# Mutations in a minibinder for a Paenibacillus transcriptional regulator

The target is a helix-turn-helix transcriptional regulator from Paenibacillus.

Target sequence: MFECRLKVILAERRMKQRELAEKTGVNEHTLSALVSERRPPSMEVAYKIAHALDLNVMEIWIYKPE

Starting binder sequence: SKEEDKLAKKIYEELFNMYGQIKDPSVSKKEKRRKFQEFLNWVKREAKGHVKVVRDVFEFFWDEEILDELISKDKLEEFYRELQ

Predicted structure:
């Protein structure tokens, strides 16, 4: 199981989902689903988001074994 | 376990490193398959006996547009059996 920190990160940076969508080319519906943890990211979407935020993927999606 | 957490981090760090190398449009399909196989061989060495962790990471990040060209689902299940 993975925990998604996107909501927290966006809040810390005062960045709106629309702004991240523009930076990444990922549509807002996909970002909304990721922020609300309804769907996992594809590798491409994860890579684009990590690049735009200047973070490693490991800082955004954290493995929580169960 | 804490050991499984560290292993998962190593696996998906390596997965994304491999992905970064093959997403370059100058990389041929043959080279993409070769690098992917090298990654799978590395996982067999590093994560033997930890099939659950490997499956969790792969299933979360599975990119059907790229990875499905590199391995079939039947071959992926065979790979998981080899990890046990």
């Amino acid at each position: 199981m993975f925990e998604c920190r996107l909501k927290v990160i966006l809040a810390e940076r005062r960045m709106k989902q629309r702004e991240l969508a523009e930076k990444t080319g990922v549509n807002e519906h996909t970002l909304s689903a990721l922020v609300s943890e309804r769907r996992p990211p594809s590798m491409e979407v994860a890579y684009k988001i990590a690049h735009a935020l200047d973070l490693n993927v490991m800082e955004i999606w954290i493995y929580k074994p169960e | 376990s804490k050991e499984e957490d560290k292993l998962a981090k190593k696996i998906y760090e390596e997965l994304f490193n491999m992905y970064g190398q093959i997403k370059d449009p100058s990389v041929s399909k043959k080279e993409k398959r070769r690098k992917f196989q090298e990654f799978l061989n590395w996982v067999k060495r590093e994560a033997k006996g930890h099939v659950k962790v490997v499956r969790d990471v792969f299933e979360f990040f599975w990119d059907e547009e790229i990875l499905d060209e590199l391995i079939s689902k039947d071959k992926l299940e065979e790979f998981y059996r080899e990890l046990q």

Every structure and every effect on binding described here comes from computation, not from an experiment.

## The binder's third helix and the loop after it

Trial 1. Does the binder mutation V57→W affect binding to the target?

Prediction: It doesn't appear to, so the starting binder remains the best design so far. Valine, in helix 3, only grazes target F2, whereas tryptophan lies against target F2 and M58. Meanwhile, binder Y12 loses target F2 and its hydrogen bond to the backbone of target W61, so gains and losses may cancel.

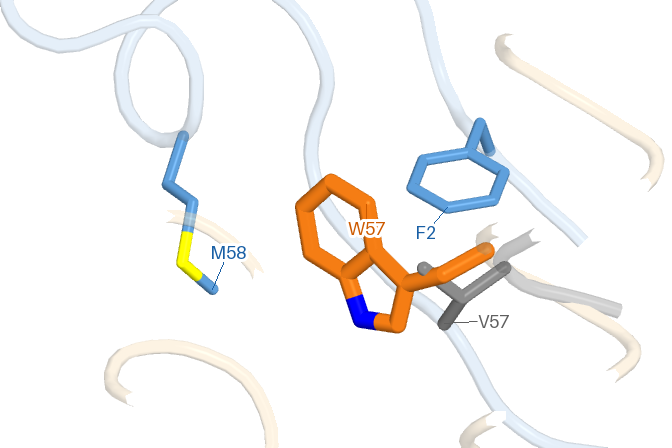
V57→W beside target F2 and M58, with the old side chain in gray, the new one in orange and target residues in blue. In every panel, a dashed line is a polar contact in that particular model; the discussion ignores those that don't recur across predictions.

Trial 2. Where does F60→Y + W62→I + D63→T belong: stronger binder, weaker binder, or no change?

Prediction: Stronger binder, and all three mutations are carried forward. Binder Y60 covers the same target patch as the phenylalanine: F2, P40, P41 and W61. In the loop, isoleucine meets target M43, where tryptophan has no lasting contact. Threonine rests on target S42 and replaces a negative charge near target E44. Added nonpolar contact and reduced repulsion could both help, but their shares cannot be separated.

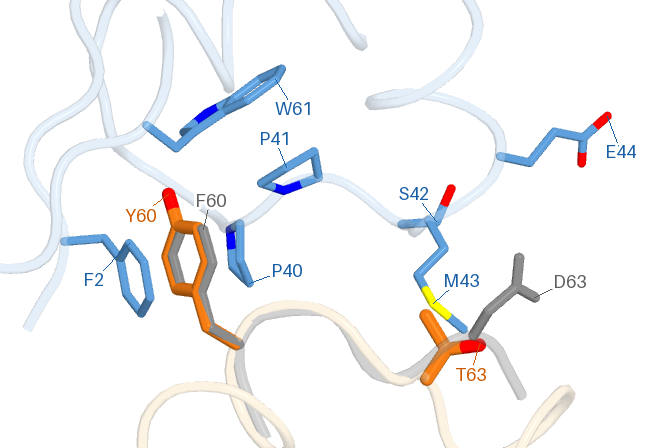
F60→Y and D63→T with target F2, P40, P41, S42, M43, E44 and W61.

## Around target M43, E44 and Y47

Trial 3. True or false: K23→R would cost the binder some of its binding?

Prediction: False; it gains binding, and R23 joins the best design so far. Both side chains reach from helix 1 to target Y47, but arginine also forms a salt bridge with target E44, and binder Y19 gains a hydrogen bond to that glutamate. Arginine's broad, charged tip plausibly suits this acidic spot, at least in this version of the binder.

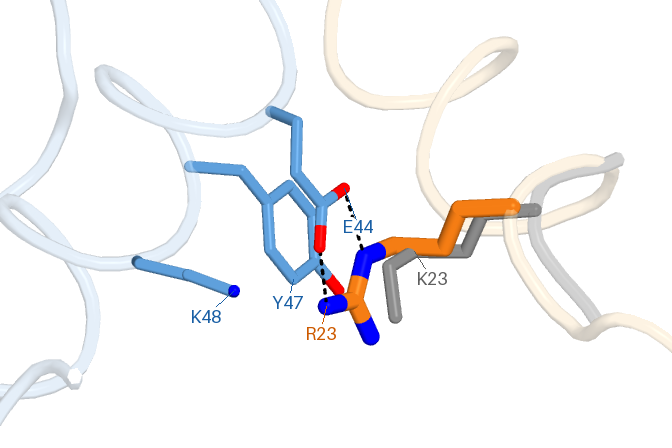
K23→R with target E44, Y47 and K48.

Trial 4. Tighter or looser binding after L15→Y + G20→N + I66→L?

Prediction: Much looser, and the variant is set aside. In helix 1, tyrosine keeps the leucine's contact with target M43, while asparagine loses the glycine's faint touch on target Y47. In helix 4, position 66 lets go of target M43. Binder Y12 and E13 also lose contacts, which suggests that bulkier residues shift helix 1, though no single mutation can be blamed.

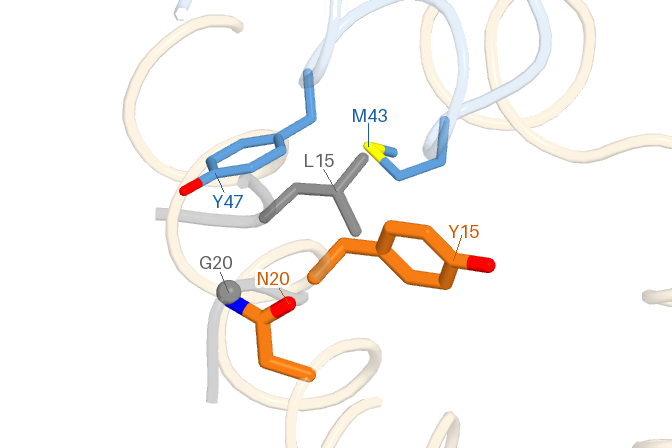
L15→Y and G20→N with target M43 and Y47.

## The target patch of F2, P40, P41 and W61

Trial 5. Would you keep the Y60→R variant or drop it?

Prediction: Drop it; binding suffers. Arginine still reaches target F2 and P40, but gives up the tyrosine's contacts with target P41 and W61. On the same helix, binder V53 and D56 lose hold of target Y63. A flexible, charged side chain is probably a poor substitute for a flat ring among prolines and aromatic residues.

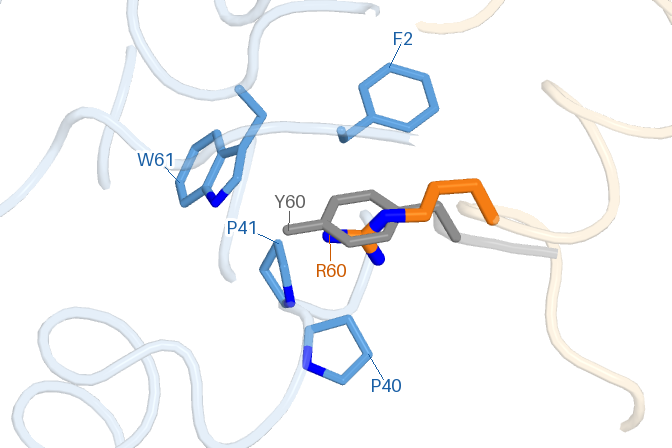
Y60→R with target F2, P40, P41 and W61.

Trial 6. Does L15→F + V53→W + Y60→V affect how the binder binds?

Prediction: It seems to: binding weakens greatly, and none of the mutations is kept. Beforehand, binder L15 touches target M43, binder V53 touches target Y63, and binder Y60 covers the proline and aromatic patch. The variant cannot be placed reliably on the target, so there are no new contacts to explain the result.

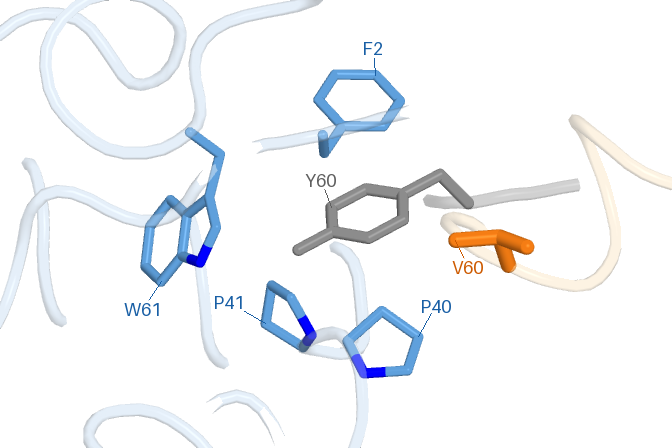
Y60→V with target F2, P40, P41 and W61.

Trial 7. Does D5→Q + R23→P + Y60→F make a stronger binder, a weaker binder, or no change?

Prediction: A much weaker binder, so the best design so far stands. Early in helix 1, glutamine adds a hydrogen bond to the backbone of target Y63. Phenylalanine keeps the tyrosine's partners. Proline loses the arginine's contacts with target E44 and Y47, making it the likeliest culprit, although this trial alone cannot establish that.

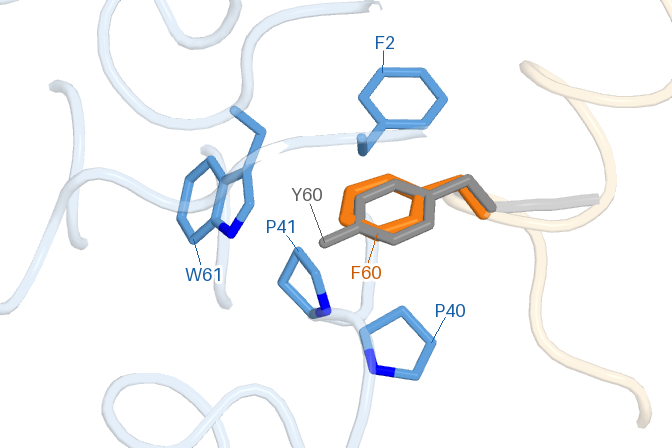
Y60→F with target F2, P40, P41 and W61.

## The binder's first and fourth helices

Trial 8. True or false: F16→S would cost the binder some of its binding?

Prediction: True, a great deal is lost, and F16 stays. Its ring extends from helix 1 onto target M43, A46 and V57, all nonpolar. The small, polar serine merely brushes target M43 and Y47, and binder Y12 and E13 lose contacts too. This hydrophobic surface appears to need a large side chain to cover it.

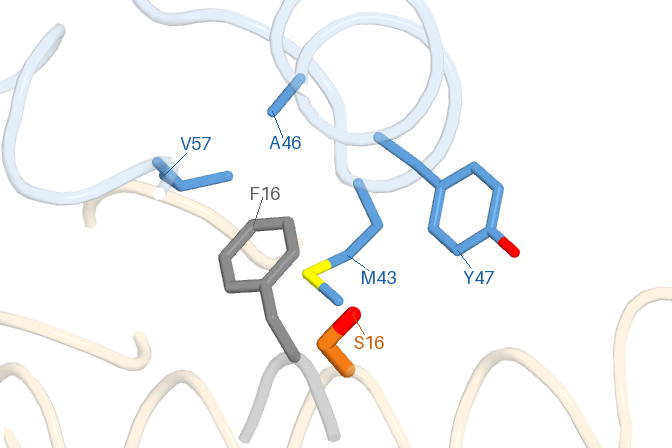
F16→S with target M43, A46, Y47 and V57.

Trial 9. Tighter or looser binding after R23→P alone?

Prediction: Far looser, so arginine remains. The salt bridge to target E44 and the contact with target Y47 disappear, as does the hydrogen bond from binder Y19 to target E44. Proline also lacks a backbone amide hydrogen and may distort this part of helix 1, so the harm need not come only from lost contacts. This mutation could be enough to account for trial 7.

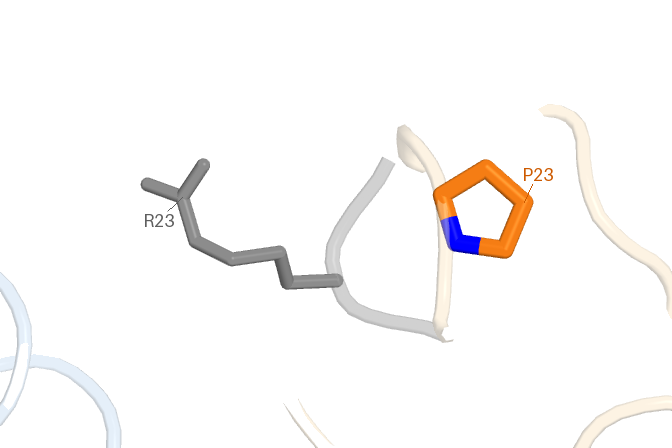
R23→P, with the old binder superimposed on the new pose.

Trial 10. Would you keep the I66→M variant or drop it?

Prediction: Either way; binding doesn't shift appreciably, and I66 stays for now. Both side chains lean from helix 4 onto target M43, and no other contacts change. The two nonpolar residues seem to do the same job.

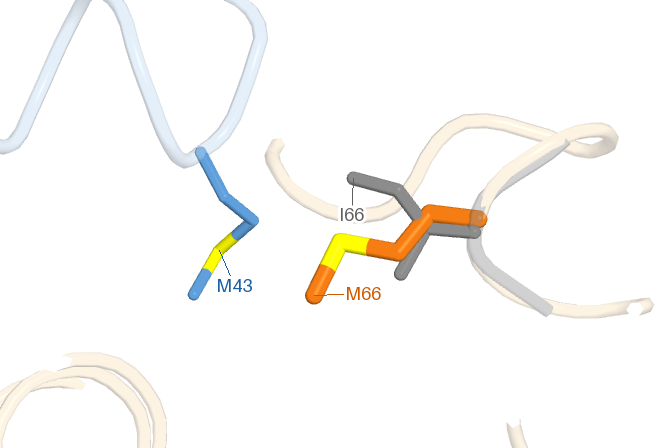
I66→M with target M43.

Trial 11. Does D5→Q on its own affect binding?

Prediction: It seems to: binding improves, and Q5 is carried forward. Like aspartate, glutamine touches target P65, but it also hydrogen-bonds to the backbone of target Y63, while binder E4 gains contact with target P65. Glutamine is longer and can donate a hydrogen bond, which probably secures this end of helix 1. In trial 7, the proline presumably masks that benefit.

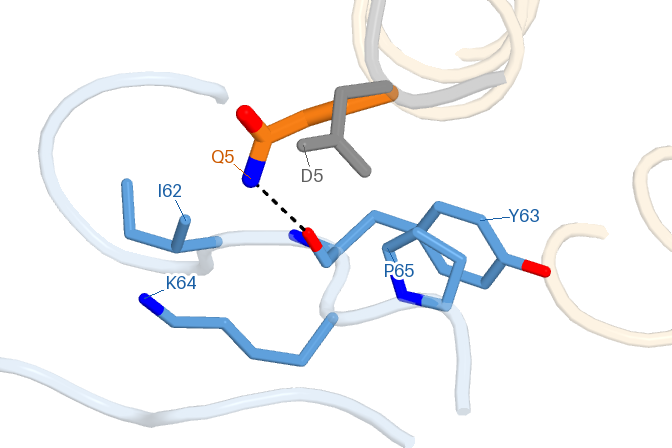
D5→Q with target I62, Y63, K64 and P65.

## The target segment from P41 to E44

Trial 12. Which bin fits E13→Q + R23→G + F61→Q: stronger binder, weaker binder, or no change?

Prediction: Weaker binder, by a wide margin, and nothing is carried forward. Binder position 13 nearly loses touch with target M58, and glycine holds neither target E44 nor Y47. In helix 3, binder Q61 hydrogen-bonds to the backbone of target P41 and touches target M43, but gives up the ring's contacts with target F2, V57 and W61. Lost nonpolar packing and a more flexible helix 1 may both contribute.

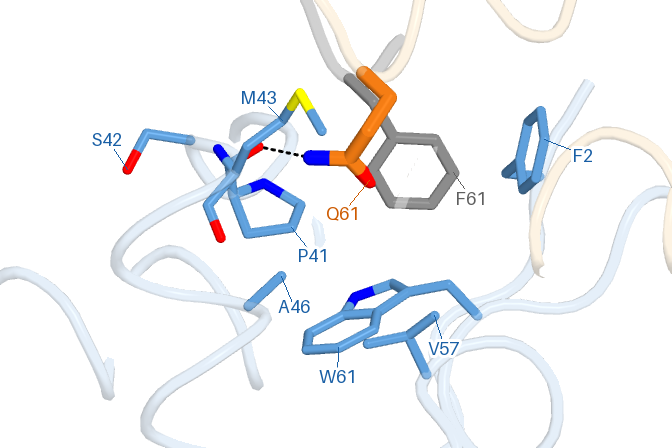
F61→Q with target F2, P41, S42, M43, A46, V57 and W61.

Trial 13. True or false: I66→E would cost the binder some of its binding?

Prediction: False; it gains a great deal, and E66 enters the best design so far. Isoleucine touches only target M43. Glutamate lies along target S42 and M43 and hydrogen-bonds to the backbone of target M43 and E44. These two residues begin a helix, where exposed backbone amides favor a negative partner. The carboxylate probably caps that helix, which would explain why an acid is welcome so near target E44. Binder F16 and F61 gain contacts as well, including a backbone hydrogen bond between F61 and target M43.

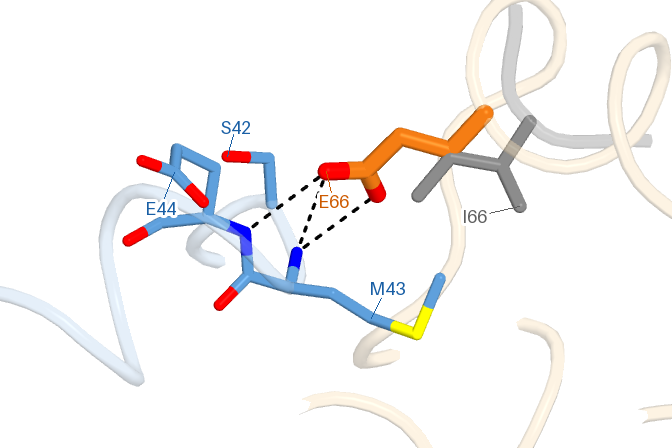
I66→E with target S42, M43 and E44.

Trial 14. Tighter or looser binding after V53→Q + Y60→D + L70→I?

Prediction: Much looser, and the variant is discarded. Beforehand, binder V53 meets target Y63, binder Y60 covers the patch around target P41, and binder L70, in helix 4, skims target M43. No trustworthy bound arrangement emerges for the variant, so its contacts are unknown. A short acid on a nonpolar patch is a plausible cause, but it is not tested alone.

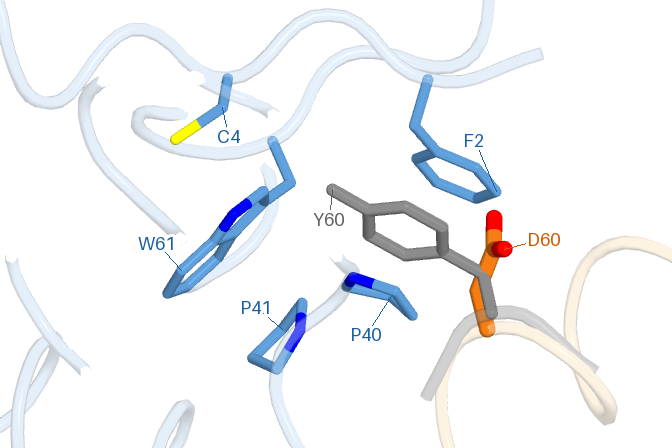
Y60→D, with the variant overlaid on the earlier design's pose, beside target F2, C4, P40, P41 and W61.

Trial 15. Would you keep or drop R23→K + F61→Y + E66→D?

Prediction: Drop it; binding suffers badly. Lysine retains target Y47 but not the salt bridge to target E44. Tyrosine preserves most of the phenylalanine's contacts, losing target W61. Aspartate still touches target M43 but makes neither of the glutamate's backbone hydrogen bonds. Being one carbon shorter, it may be unable to cap the helix, although the loss belongs to all three mutations together.

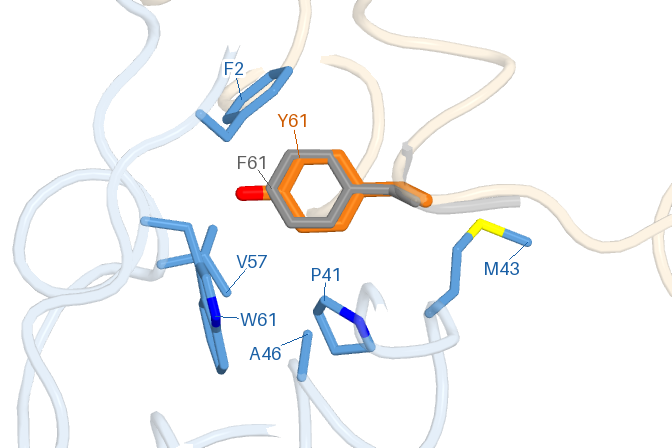
F61→Y with target F2, P41, M43, A46, V57 and W61.

## Beside the target's aromatic side chains

Trial 16. Does Y60→F by itself affect binding?

Prediction: It doesn't appear to, and Y60 stays. Either ring covers target F2, P40, P41 and W61, so the hydroxyl looks dispensable. This suggests that the gain in trial 2 owes more to the two loop mutations.

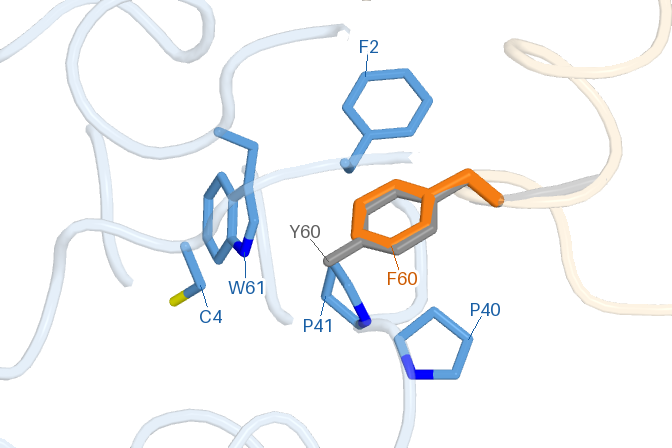
Y60→F with target F2, C4, P40, P41 and W61.

Trial 17. How would you sort R23→V: stronger binder, weaker binder, or no change?

Prediction: No change to speak of, and R23 is retained. Valine keeps contact with target Y47, although target E44 loses both the salt bridge and its hydrogen bond with binder Y19. Those bonds therefore seem optional here, and proline's cost may lie more in backbone distortion or in losing target Y47. The contacts do not explain why arginine beats lysine yet only matches valine, though the binder has acquired Q5 and E66 between those comparisons.

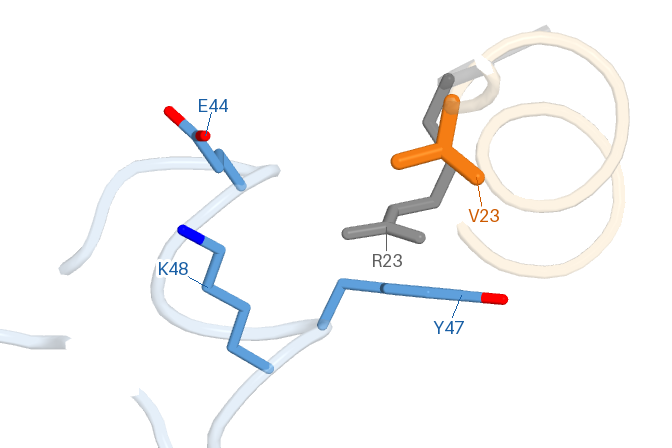
R23→V with target E44, Y47 and K48.

## The whole interface

The best design overall carries D5→Q + K23→R + F60→Y + W62→I + D63→T + I66→E and is predicted to bind far better than the starting binder.

Final sequence: SKEEQKLAKKIYEELFNMYGQIRDPSVSKKEKRRKFQEFLNWVKREAKGHVKVVRDVFEYFITEEELDELISKDKLEEFYRELQ

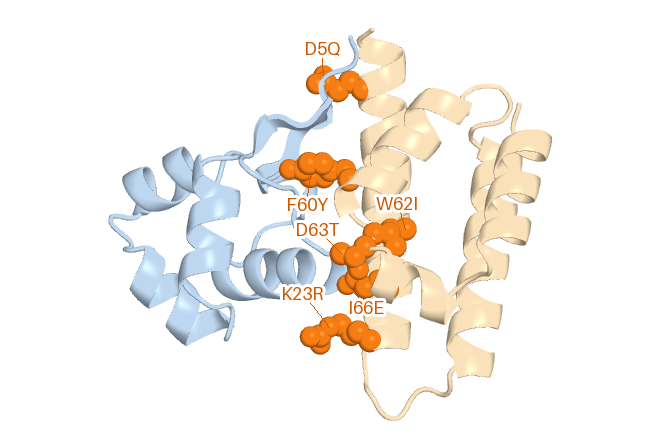
The final complex, with the target in pale blue, the binder in pale orange and the side chains that differ from the start as orange spheres.

The predictions favor an aromatic core on the binder: F16 against target M43, A46, Y47 and V57, tyrosine or phenylalanine at position 60 over target F2, P40, P41 and W61, and F61 alongside. Binder Y12 is never mutated, but several weaker variants lose its hydrogen bond to the target backbone, as does one neutral variant.

Around that core, they favor polar side chains long enough to reach the target's backbone: above all glutamate at binder position 66, and also glutamine at position 5. Binder position 23 does well with arginine or, in the final setting, valine against target Y47. Binder I62 and T63 are favored as part of a group, adding contact with target M43 and S42 and removing an acid near target E44.

The predictions argue against serine at binder position 16, proline at position 23 and replacing the ring at position 60 with a charged side chain. Larger residues at binder position 15, glutamine or tyrosine at 61 and aspartate at 66 also deserve caution, though each appears only alongside other mutations.